Designing a small helical binder for a polymerase beta nucleotidyltransferase domain

Loops pose an awkward chemical problem for a binder: greasy side chains, charges and exposed backbone sit side by side, each needing a different partner. This site, on a polymerase beta nucleotidyltransferase domain-containing protein from candidate phyla bacteria, is largely loop, bordered by helices and a strand.

The target: MFSMLDRYIPQIKEVIKDFDPSLRNRYFIFGSSISKERFNDIDIGVIGANASGIRVSDLKEKIEDTTIPYFFDIIDFDSAEKSFTDYVFNNKVLWMN

The starting 63-residue minibinder: MSKEVRVLYKIYKILMNESAKLFDELAKTEPGSEEGEELTEILVALKRIIFEVIKNMKYYASQ

Predicted starting complex, target first:
């Protein structure tokens, strides 16, 4: 029994590895794609982008260029409000690395 | 709200509803099957069309 999200995890990990080969940042999936049976978006959080100088918009461009049929939102957790990040981490997340 | 945004929002809702139906069909397929791959291609194309509708809504909302 696999969720629809599970079908795409290997491809998402491959895109992340191609984008950040040394895995300088931490990446995780959060939001409706892991909490609901039906979802339209896969939300990916990124930690470390300020220090690494990686732009989350570049990851979004790269992952939207795949054959994954979902919409992606890439969220820079280094610049996000604490109330939001606290809420996200009080719930389930799925670490990519 | 502008007429353009209101019309595009209705189109957006129609396209999202069709996308949801196609995802329901995709969920019934075996991963890697020919049927599943065809549905995925359709969904990717539909996603790109929906992006264009969203882009146009943002344009007219900023006018």
């Amino acid at each position: 029994m696999f969720s629809m999200l599970d079908r795409y995890i290997p491809q998402i990990k491959e895109v992340i590895k191609d984008f950040d080969p040394s895995l300088r940042n931490r990446y995780f999936i959060f939001g409706s794609s892991i909490s609901k049976e039906r979802f339209n978006d896969i939300d990916i959080g990124v930690i470390g982008a300020n220090a690494s100088g990686i732009r989350v918009s570049d990851l979004k461009e790269k992952i939207e260029d795949t054959t994954i049929p979902y919409f992606f939102d890439i969220i820079d957790f280094d610049s996000a409000e604490k109330s939001f990040t606290d809420y996200v981490f009080n719930n389930k997340v799925l670490w990519m690395n | 709200m502008s007429k353009e945004v209101r019309v595009l929002y209705k189109i957006y809702k129609i396209l999202m509803n069709e996308s949801a139906k196609l995802f329901d069909e995709l969920a019934k397929t075996e991963p890697g099957s020919e049927e599943g791959e065809e549905l995925t291609e359709i969904l990717v194309a539909l996603k790109r069309i929906i992006f264009e509708v969203i882009k146009n809504m943002k344009y007219y909302a900023s006018q």

Every structure and effect here comes from comparing computer predictions, and none is measured. Each mutant is made from, and judged against, the incumbent, the best binder so far.

Phe23, in the binder's first helix, rests on target Pro69 and Tyr70. Is Phe23Trp predicted to enhance affinity, reduce it or leave it alone?

Result: affinity-reducing. Tryptophan keeps those partners and reaches target Met4 and Tyr8, while binder Met16 leaves target Asn40. The larger ring may nudge the helix out of place.

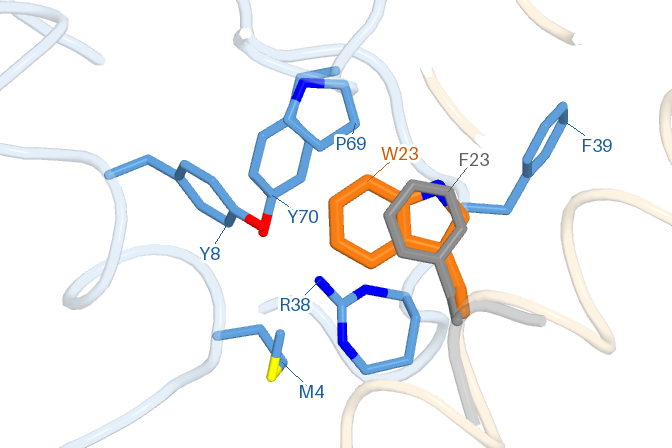
Phe23Trp near target Met4, Tyr8, Pro69 and Tyr70, with the old side chain gray, the new one orange and target residues blue. Dashes in these pictures mark polar contacts in a single prediction; the text counts only contacts that most of the models share.

Binder loop residue Thr29 has a backbone hydrogen bond with target Arg7. Does Thr29Arg enhance predicted binding?

Result: no, it is essentially unaltered. The bond survives, plausibly because it does not involve this position's side chain.

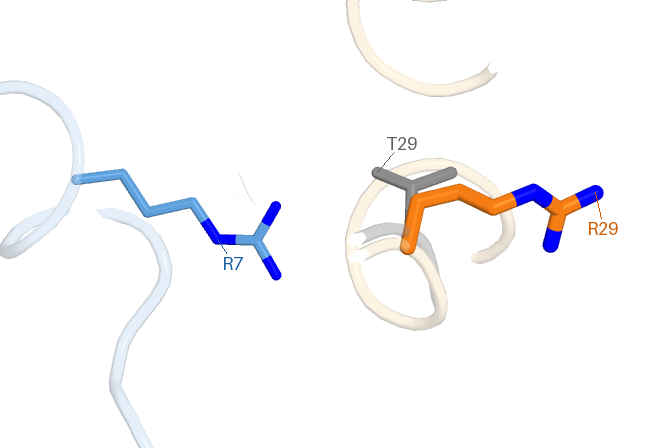
Thr29Arg beside target Arg7.

Leu26, in the binder's first helix, touches target Met4 and makes a backbone hydrogen bond with target Arg7. Which way does predicted affinity move with Leu26Thr?

Result: sharply downward. Threonine still touches Met4, but the bond disappears and binder Phe23 slips off target Pro69. A short, branched side chain may support this helix poorly.

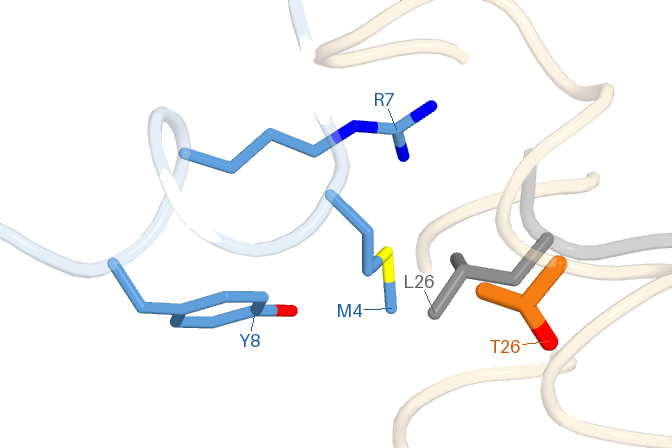
Leu26Thr with target Met4, Arg7 and Tyr8.

True or false: Leu26Val, at that same contact with target Met4 and Arg7, changes predicted binding very little?

Result: false; it deteriorates badly. Valine is nonpolar and keeps both contacts, so polarity or a lost bond cannot be the whole story. Binder Phe23 again shifts. Both replacements are shorter than leucine and branch next to the backbone, which helices dislike, so shape is the likelier cause.

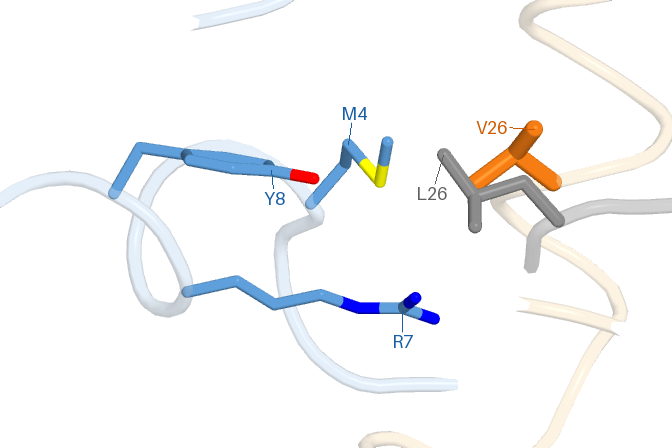
Leu26Val with target Met4, Arg7 and Tyr8.

Binder Asp24 forms a salt bridge with target Arg38, and Leu43, in the second helix, grazes target Pro69. Is Asp24Asn/Leu43Phe expected to be enhancing, reducing or neutral?

Result: affinity-neutral. The salt bridge goes, while the new ring meets target Pro69, Tyr70 and Phe71. Gain and loss may cancel, though neither change is tested alone.

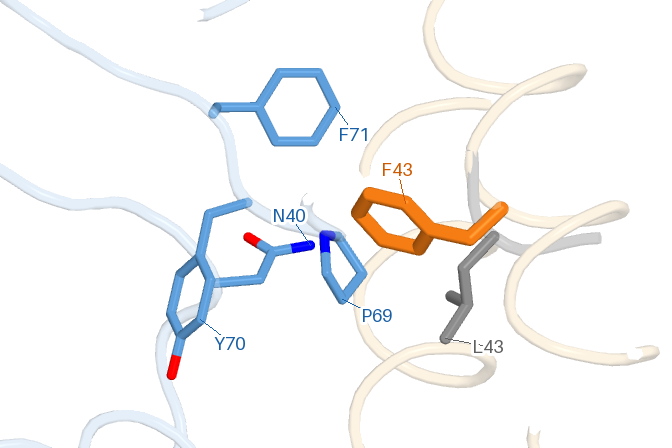
Leu43Phe with target Asn40, Pro69, Tyr70 and Phe71.

Ala27, ending the binder's first helix, touches target Met4 and has a backbone hydrogen bond with target Arg7. Does Ala27Thr enhance modelled binding?

Result: no, it is diminished. The Met4 contact stays but the bond goes, perhaps because the branched side chain disturbs the helix end.

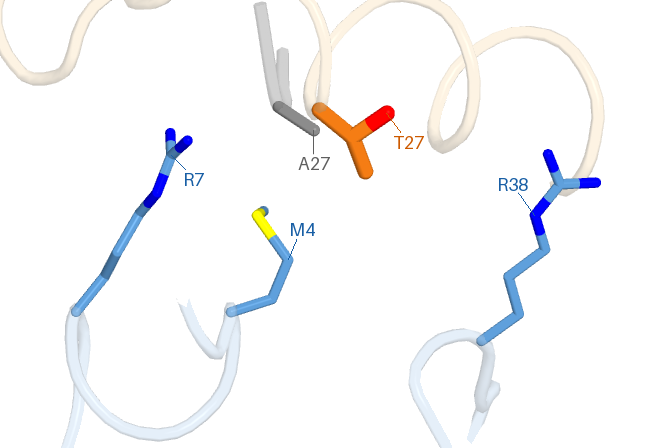
Ala27Thr with target Met4, Arg7 and Arg38.

Pro31, in the binder's loop, only brushes target Arg7. Where does Pro31Glu send predicted affinity?

Result: nowhere much. Glutamate lies against Arg7 without forming a salt bridge, and such an exposed contact probably adds little.

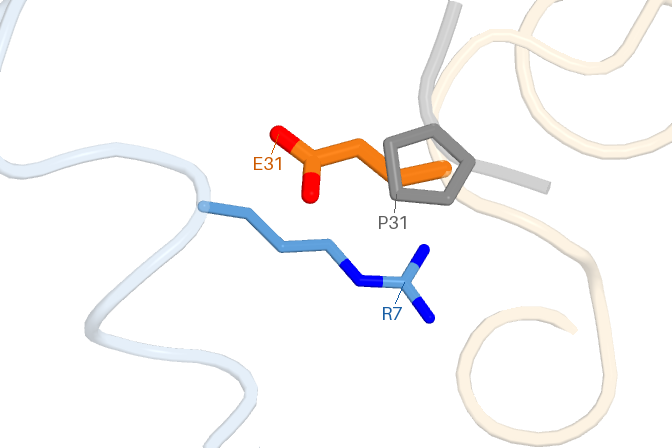
Pro31Glu beside target Arg7.

Lys47, in the binder's second helix, pairs with target Glu64, hydrogen-bonds to the backbone of target Ile68 and Tyr70, and leans on target Phe71. True or false: Lys47Tyr hardly changes predicted binding?

Result: false; it deteriorates severely, and the model finds no reliable placement for the binder. A rigid, uncharged ring presumably cannot replace a flexible chain whose charged tip serves several oxygens at once.

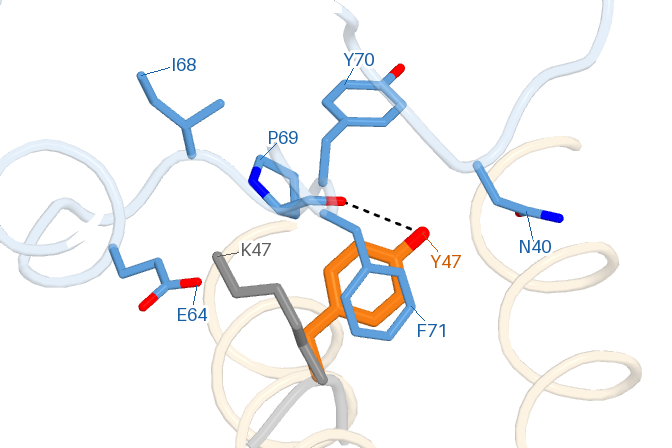
Lys47Tyr with target Glu64, Ile68, Tyr70 and Phe71.

Ile50, further along that binder helix, contacts target Phe71. How would you categorise the predicted effect of Ile50Val?

Result: affinity-neutral. Valine still reaches Phe71, so the missing carbon seems dispensable.

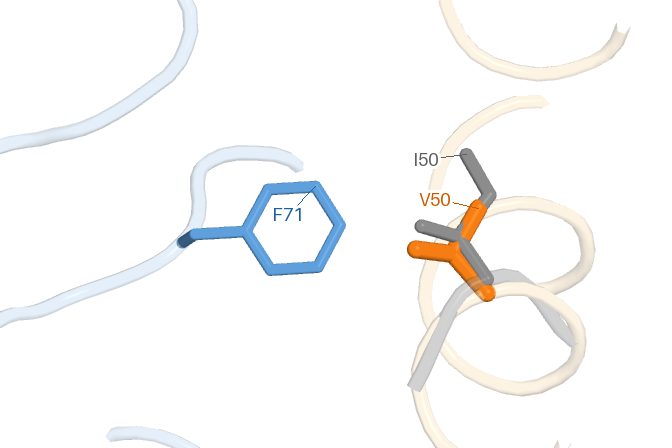
Ile50Val beside target Phe71.

Neighbouring binder residue Phe51 lies against target Glu64 and Phe71. Does Phe51Leu enhance predicted binding?

Result: yes, and this mutant becomes the incumbent. Leucine keeps Phe71 and lets go of Glu64. It may offer a greasy partner for the target's ring without crowding the acid.

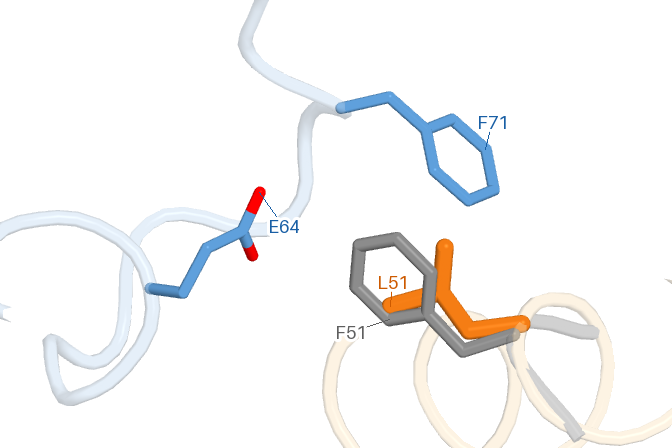
Phe51Leu with target Glu64 and Phe71.

Binder Phe23 covers target Pro69 and Tyr70, and Asp24 pairs with target Arg38. Which way does Phe23Leu/Asp24Glu move computed affinity?

Result: it stays put. Leucine holds only Tyr70, but binder Leu43 now meets Pro69, and glutamate preserves the salt bridge. The pair seems to conserve the necessary chemistry.

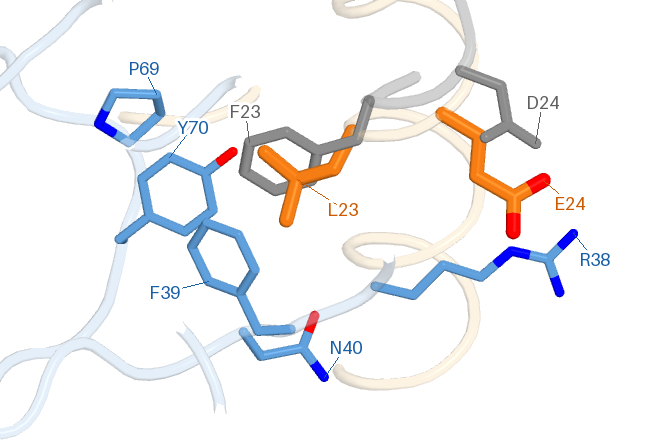
Phe23Leu/Asp24Glu with target Arg38, Pro69 and Tyr70.

True or false: with Leu51 in the binder, Phe23Trp, replacing the ring on target Pro69 and Tyr70, changes predicted binding very little?

Result: false; it deteriorates. Tryptophan adds target Met4, Tyr8 and Asn40, but binder Ala27 loses its bond to target Arg7, again suggesting that the bulk displaces other contacts.

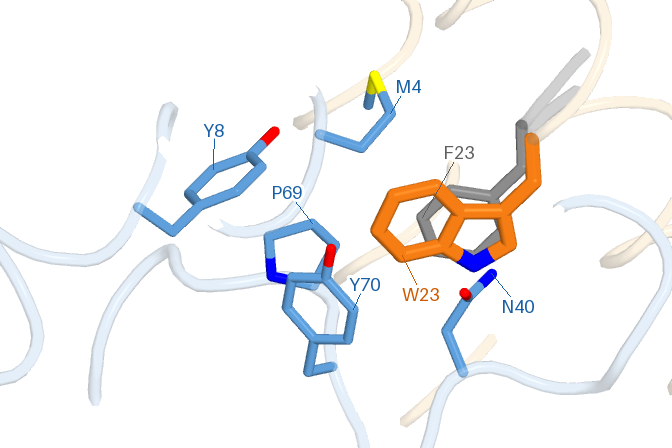
Phe23Trp with target Met4, Tyr8, Asn40, Pro69 and Tyr70.

Neither Ala20, in the binder's first helix, nor Glu37, in its second, touches the target consistently. Is Ala20Leu/Glu37Asp predicted to be enhancing, reducing or neutral?

Result: affinity-enhancing, and both changes join the incumbent. Leu20 nestles against target Arg38, Phe39 and Asn40, and binder Ser19 gains a hydrogen bond to Asn40. Asp37 stays clear of the target. Covering this loop is a plausible explanation, but the two changes are never separated.

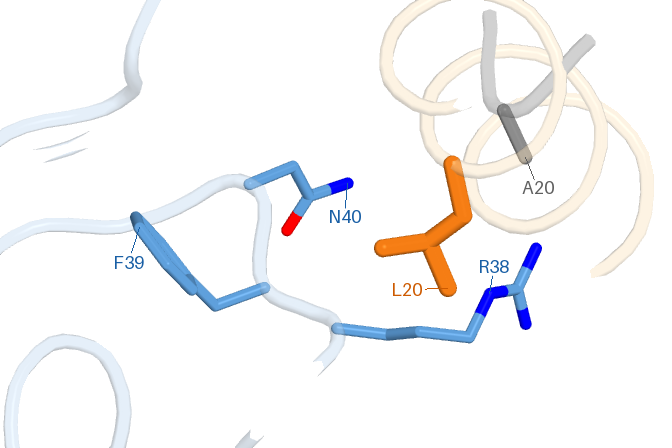
Ala20Leu with target Arg38, Phe39 and Asn40.

In this incumbent, Asp24 pairs with target Arg38, while Lys47 bonds to the backbone of target Ile68 and Tyr70 and touches target Phe71. Does Asp24Ser/Lys47Glu enhance predicted binding?

Result: no, it is greatly diminished, with no trustworthy binding geometry. Glutamate cannot donate lysine's hydrogen bonds and would bring negative charge near target Glu64. That fits the tyrosine outcome, although losing Asp24 may contribute.

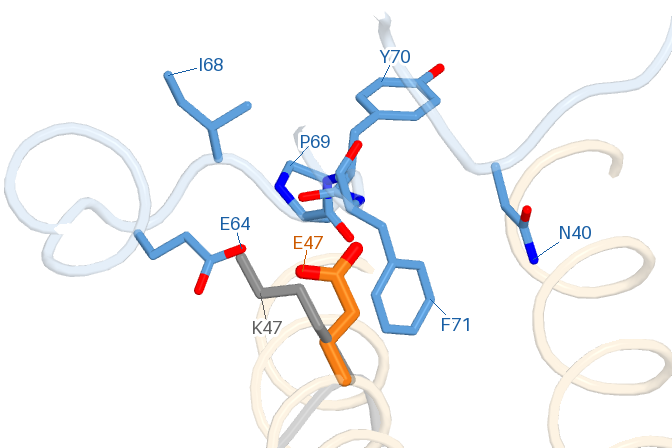
Lys47Glu, overlaid on the earlier design's pose, with target Glu64, Ile68, Tyr70 and Phe71.

Binder Ser19 hydrogen-bonds to target Asn40, and Phe23 touches target Asn40, Pro69 and Tyr70. Which direction does expected affinity take with Ser19Ile/Phe23Trp?

Result: downward. Isoleucine trades the bond for contact with target Phe71, and tryptophan reaches Phe71 and bonds to Pro69's backbone. Binder Leu20, however, loses its hold on the target loop, which may outweigh those gains. Either change could be responsible.

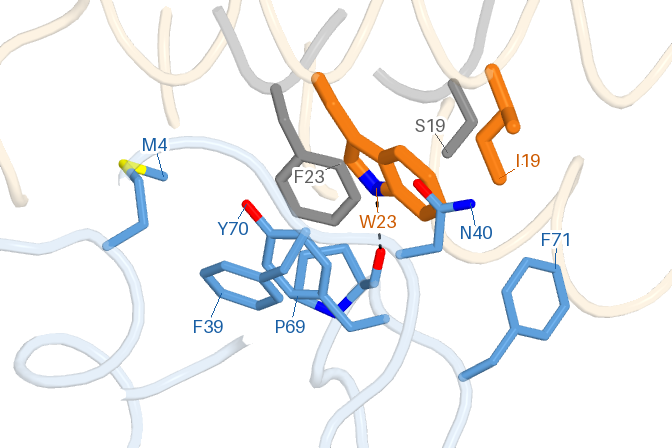
Ser19Ile/Phe23Trp with target Asn40, Pro69, Tyr70 and Phe71.

True or false: Phe23Trp alone, replacing the incumbent's ring on target Asn40, Pro69 and Tyr70, changes predicted binding very little?

Result: false; it deteriorates. Tryptophan again extends to target Met4 and Tyr8, while binder Leu43 leaves target Pro69. Touching more of the target apparently does not mean fitting it better.

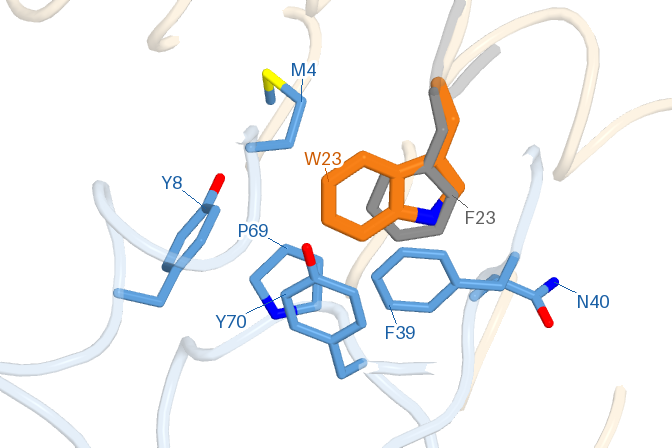
Phe23Trp with target Met4, Tyr8, Asn40, Pro69 and Tyr70.

The best design overall carries Ala20Leu/Glu37Asp/Phe51Leu. It is predicted to bind far better than the start, with a confidently modelled interface.

Its sequence: MSKEVRVLYKIYKILMNESLKLFDELAKTEPGSEEGDELTEILVALKRIILEVIKNMKYYASQ

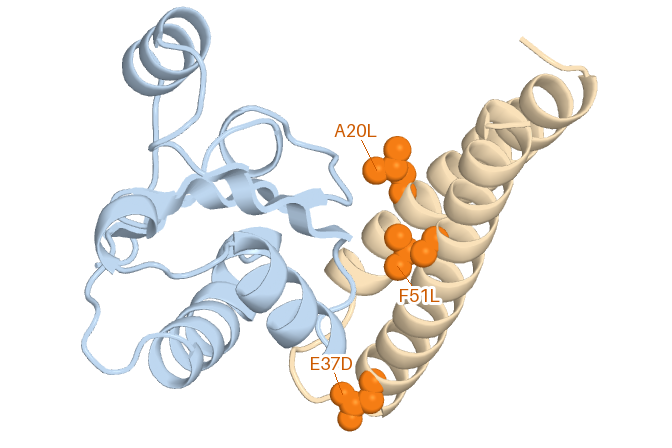
The final complex, with the target pale blue, the binder pale orange and side chains that differ from the start as orange spheres.

What does this target want? The predictions favor lysine at binder position 47, bonding to the backbone of target Ile68 and Tyr70, amid nonpolar cover for target Pro69 and Phe71. Binder Phe23, Leu43 and Val44 cover the proline. Against Phe71, they prefer leucine to phenylalanine at binder position 51 and accept isoleucine or valine at 50.

They also favor binder Leu26 and Ala27 against target Met4 and Arg7, and probably Leu20 and Ser19 against the target loop around Asn40. An acid at binder position 24 complements target Arg38, though it may not be essential, and binder loop positions 29 and 31 look tolerant. They argue against tryptophan at binder position 23, threonine or valine at 26, threonine at 27, and tyrosine or, probably, an acid at 47.